Biochemist: The target is NolR, a Rhizobium regulator of nodulation genes, and the site is a largely helical surface with adjoining loops. The target sequence is: MNNQSSAAPSPETNAFDNEANFLSAMGNAKRLHILHLLAEGEMSVSVLADEVGLSQSSTSQHLAILREQELVQTRRAAQTIYYSLQSAAATAMLDTLAEIFGWHPRSPVERVRAVGA

The starting design is a 92-residue minibinder: SLSKEQKKKLAKEMRGLRINIMFELRRALRAVRENGENNAEAREALRERLAEYRKQLKEKLAQLPEEKGAYERFMKRAKKQEAKLKAAEAAQ

Folding the sequences together gives this model.
Amino acid sequence: MNNQSSAAPSPETNAFDNEANFLSAMGNAKRLHILHLLAEGEMSVSVLADEVGLSQSSTSQHLAILREQELVQTRRAAQTIYYSLQSAAATAMLDTLAEIFGWHPRSPVERVRAVGA
Amino acid sequence: SLSKEQKKKLAKEMRGLRINIMFELRRALRAVRENGENNAEAREALRERLAEYRKQLKEKLAQLPEEKGAYERFMKRAKKQEAKLKAAEAAQ
């Protein structure tokens, strides 16, 4: 998201570009789900795809977005590529989100209703 | 039988409970490893929260048996994470 743009972006046009790109990469429900899974430990694309309910192709596209922002990294073991969290920044953001939204992604209103369930 | 919309909502709730369980285990492990926090009161409170989440997850699974495979895979990962926590607690 950018509140102003009249020309092609460049690395030197906005001091907040790095932060905005980082947040934008995380700002997707499937990518957040992937990050939560990787917080449990490294996983292959096939396991991630099965867990998030996407094709391997779609899952790989999401992983590419995360890798571009250095949120995840890869390790090759034989014929399998494993993904894992790359930085403490990813974990810190996931923990912050859990603090803000509780332990489940619900609004405060839904949290009140859930007490009665 | 549950409608398609009811099933989607229930599956979403189950995913939230899985996230909550793993978050609690990760937070507890970090507290032990990084801060040396390893007291019986904290361990007991965690057990109670996890027991409640697991109870809710199992109740929802009974209503949505097609999620059994994902549930069993999750329980394997949760058990592995719990073993890491117990090992860290024993090392203190």

How do they meet?

Structural biologist: All structures and outcomes here are computed, not measured. On binder helix 1, R15, I19 and M22 rest against target H33, H36 and E40, respectively, F23 covers D95 and A98, and N20 hydrogen-bonds to the W103 backbone. Binder arginines form salt bridges: R26 and R30 with D95, R18 with E51 and, from helix 3, R73 with E51 and R77 with E40.

Biochemist: What does I19L+R77M do to the binder?

Structural biologist: It comes out behind the start in the prediction. Methionine cannot keep R77's salt bridge to target E40, and leucine reshapes the contact with H36. The variant has no reliable pose, and either substitution could be responsible.

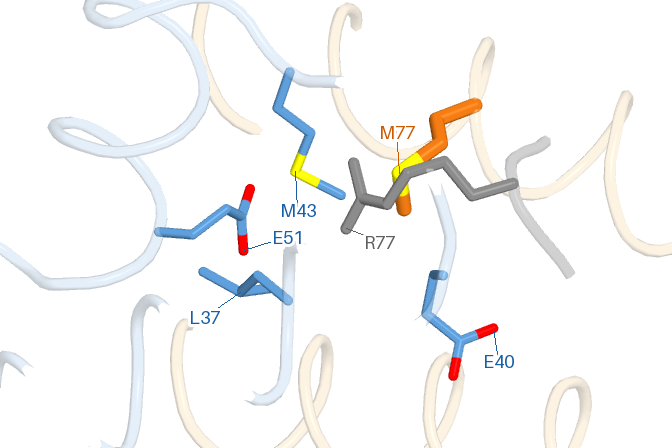
R77M near target E40 and M43, with the old side chain gray, the new one orange and target residues blue. Each close-up shows one of several predicted models, with close polar atoms joined by dashes; the text counts only contacts that most of the models share.

Biochemist: And G16N+I19L?

Structural biologist: Predicted binding is reduced. Binder G16 only grazes target W103, and asparagine might crowd that spot, but the new contacts are uncertain. I19L appears in both variants, though never alone.

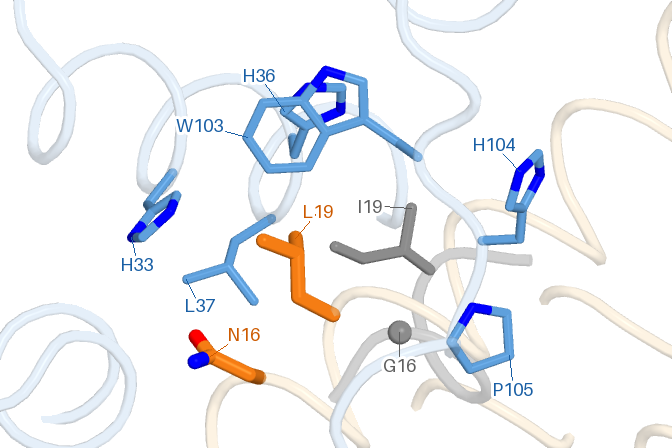
G16N+I19L with target H33, H36 and W103.

Biochemist: What about R73H?

Structural biologist: It is computed to be unfavorable. Histidine is shorter and mostly neutral, so it probably loses the salt bridge to target E51, although no dependable pose emerges.

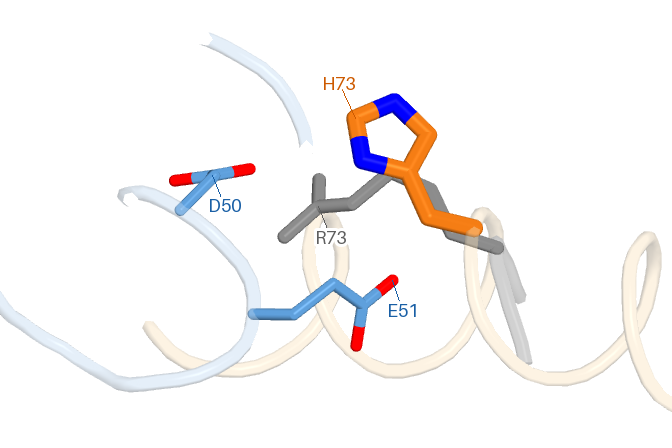
R73H beside target D50 and E51.

Biochemist: How does R18F+F23T fare?

Structural biologist: The pair is predicted to diminish binding. It removes a charge facing target E51 and a ring lying on D95 and A98. With the binder's placement unresolved, either loss may matter.

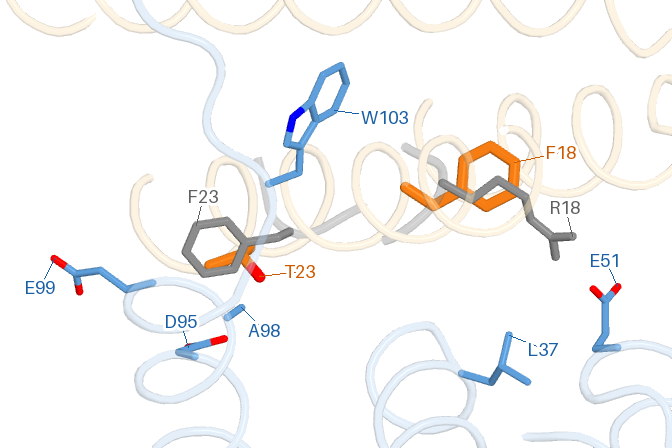
R18F+F23T with target E51, D95 and A98.

Biochemist: And F23R+R26Y?

Structural biologist: This variant comes out behind in the prediction, with no settled pose. Ring and charge effectively trade places along helix 1, which may spoil both the packing on target A98 and the pairing with D95.

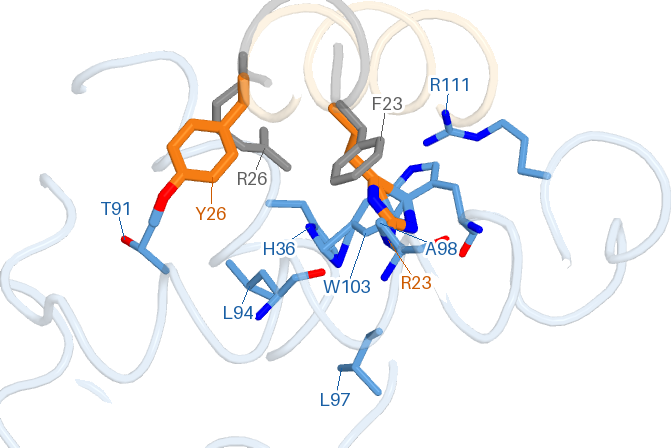
F23R+R26Y near target T91, L94 and A98.

Biochemist: What happens with R27V?

Structural biologist: Predicted binding is reduced. Binder R27, on helix 1, only brushes target E99, and valine cannot be placed reliably, so contacts explain little. Longer-range attraction to this acidic patch may contribute.

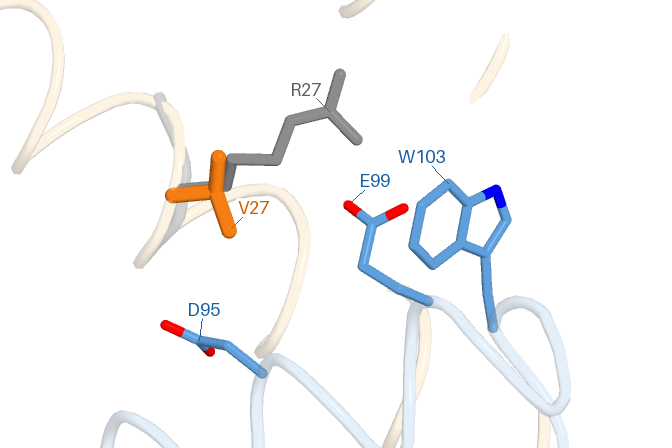
R27V laid onto the earlier pose, near target D95, E99 and W103.

Biochemist: And R27V+K84R?

Structural biologist: That is computed to be unfavorable against the start, again without a clear pose. Binder K84, on helix 3, has no stable target contact, and arginine there does not rescue R27V.

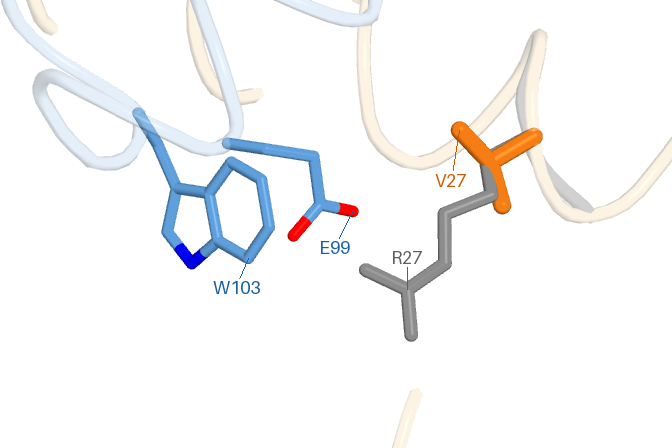
R27V overlaid on the earlier pose, with target E99 and W103.

Biochemist: What about K9R+R30M?

Structural biologist: It is predicted to diminish binding. On helix 1, K9 has no lasting contact, whereas R30 pairs with target D95. Losing that charge is the likelier cause, but the pose is uncertain and neither substitution is isolated.

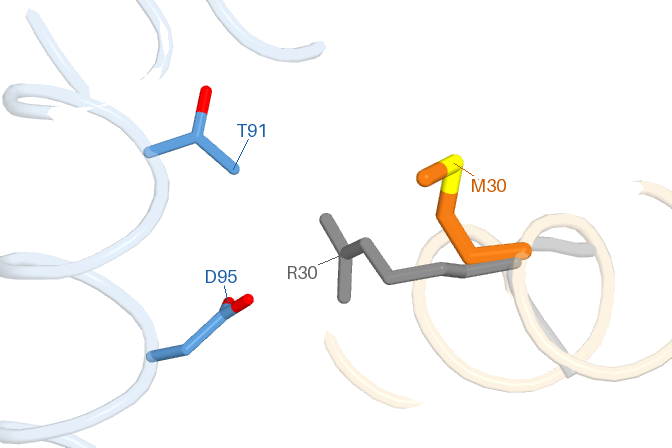
R30M placed on the earlier pose, beside target T91 and D95.

Biochemist: How does K9E+A70R do?

Structural biologist: It comes out ahead in the prediction and becomes the current lead, carrying both substitutions forward. On helix 3, A70 has no steady contact, but the longer R70 lies against target E51 and hydrogen-bonds to the backbone of D50 and E51. Binder position 9 stays unengaged, so R70 plausibly supplies the gain, though no variant separates them.

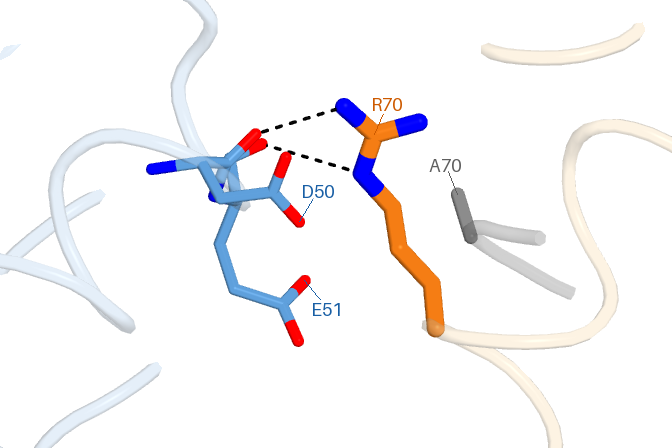
A70R with target D50 and E51.

Biochemist: And I19Y+R77A?

Structural biologist: Predicted binding is reduced relative to the current lead, and the pose shifts. Where I19 touches target H36, tyrosine instead meets A39, L94 and D95, hydrogen-bonding to the last. Alanine gives up R77's salt bridge to target E40 and packing on M43, merely skimming E40 and G41. Binder R18 gains a bridge to E40, but R15 leaves target H33, and N20 and R70 lose their backbone hydrogen bonds to target W103 and D50. The new contacts apparently cannot repay those losses.

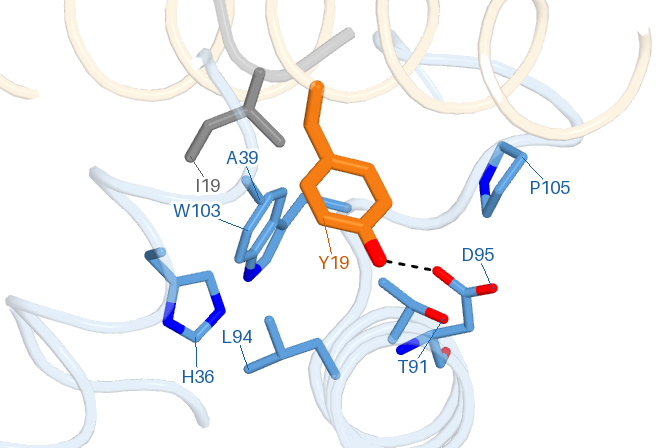
I19Y among target H36, A39, L94 and D95.

Biochemist: What does R27K do?

Structural biologist: Predicted binding is essentially unchanged, so the current lead stays. In that design R27 forms a salt bridge with target E99, which lysine does not maintain. Given the earlier valine result, positive charge may matter more than this particular pairing.

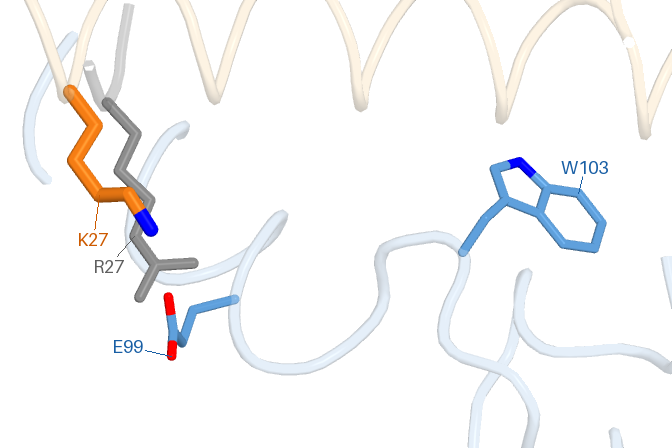
R27K near target E99 and W103.

Biochemist: And R73F?

Structural biologist: It comes out far behind in the prediction, with no trustworthy pose. Binder R73 now bridges target D50 and E51, and an uncharged ring presumably cannot satisfy those carboxylates.

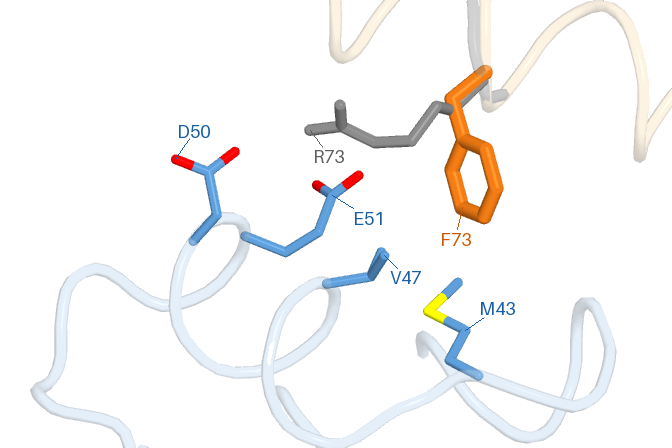
R73F superimposed on the earlier pose, with target M43, D50 and E51.

Biochemist: What about R26K?

Structural biologist: It is computed to be unfavorable, and the placement is unclear. Lysine keeps the charge, so the bridge to target D95 may need arginine's reach or its broad, hydrogen-bonding guanidinium group.

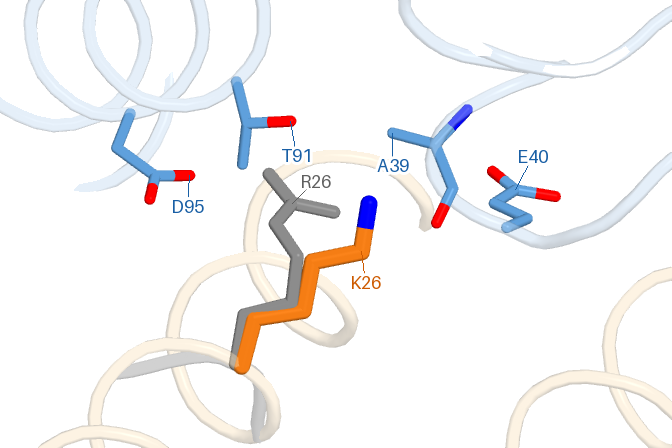
R26K laid onto the earlier pose, near target T91 and D95.

Biochemist: How does E67F fare?

Structural biologist: It is predicted to boost binding greatly and joins the current lead. Neither side chain at this binder loop position steadily touches the target, so direct contacts do not explain it. The pose shifts: binder R18 gains salt bridges to target E40 and E51, and R26 settles against T91, while R73 loses its bridge to D50 and R77 its bridge to E40. Removing a negative charge might ease the approach to an acidic surface, or the ring might reposition the loop.

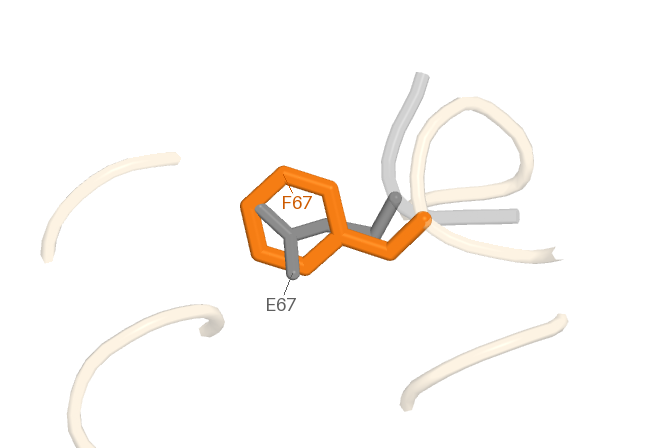
E67F, with no target residue close enough to be drawn.

Biochemist: And R73F on this background?

Structural biologist: Predicted binding is sharply reduced. The ring rests against target M43, but the salt bridge to E51 is gone. Together with the earlier histidine and phenylalanine results, this suggests the position needs a long, positive side chain.

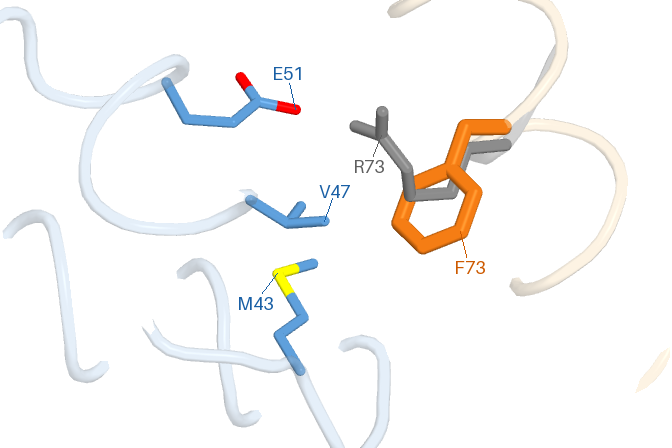
R73F beside target M43, V47 and E51.

Biochemist: What about F23A+R26Y?

Structural biologist: It is computed to be strongly unfavorable, leaving no convincing pose. Alanine is probably too small to replace F23 across target D95, A98 and E99. Tyrosine replaces an arginine that touches target T91 and bridges D95. Their shares of the loss cannot be separated.

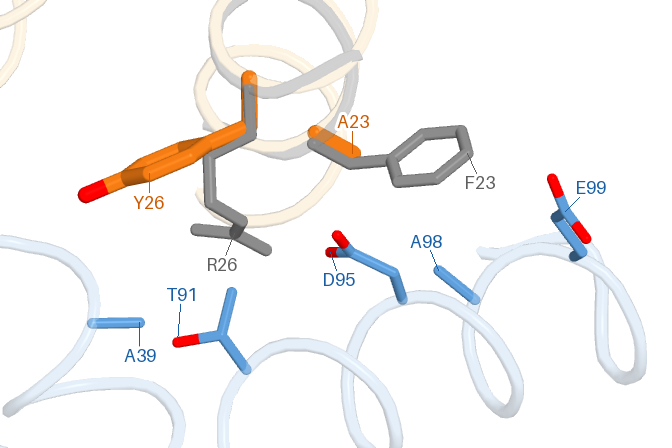
F23A+R26Y overlaid on the earlier pose, with target T91, D95, A98 and E99.

Biochemist: Which design is best overall?

Structural biologist: K9E+E67F+A70R, which comes out far ahead of the start in the prediction and has a confidently modelled interface. Its sequence is: SLSKEQKKELAKEMRGLRINIMFELRRALRAVRENGENNAEAREALRERLAEYRKQLKEKLAQLPEFKGRYERFMKRAKKQEAKLKAAEAAQ

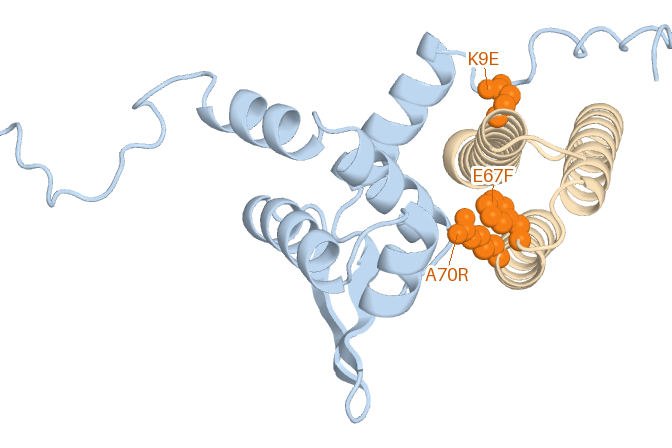
The whole final complex, with the target pale blue, the binder pale orange and the side chains of K9E+E67F+A70R as orange spheres.

Biochemist: So what does this target want from a binder?

Structural biologist: The predictions favor arginines facing two acidic regions. Binder R26 and R30 pair with target D95, while R18, R70 and R73 converge on target E51, with R18 also reaching E40 and R70 reaching D50. Hydrogen bonds to the target backbone add to this, from binder N20 to W103 and H104, R70 to D50, and R77 to G41 and E42.

Around these, the favored design relies on packing, mostly by hydrophobic or aromatic side chains: binder I19 against target H36 and W103, M22 and F74 against E40, F23 across D95, A98 and E99, Y53 against H104 and P105, and R15 against H33. These roles are read from the model, as none of those residues is varied alone.

The predictions also favor phenylalanine over glutamate at binder loop position 67 and tolerate lysine at 27. They argue against histidine or phenylalanine at 73, valine at 27, even lysine at 26, and combinations that strip away the F23 ring or the arginines facing the target's acids.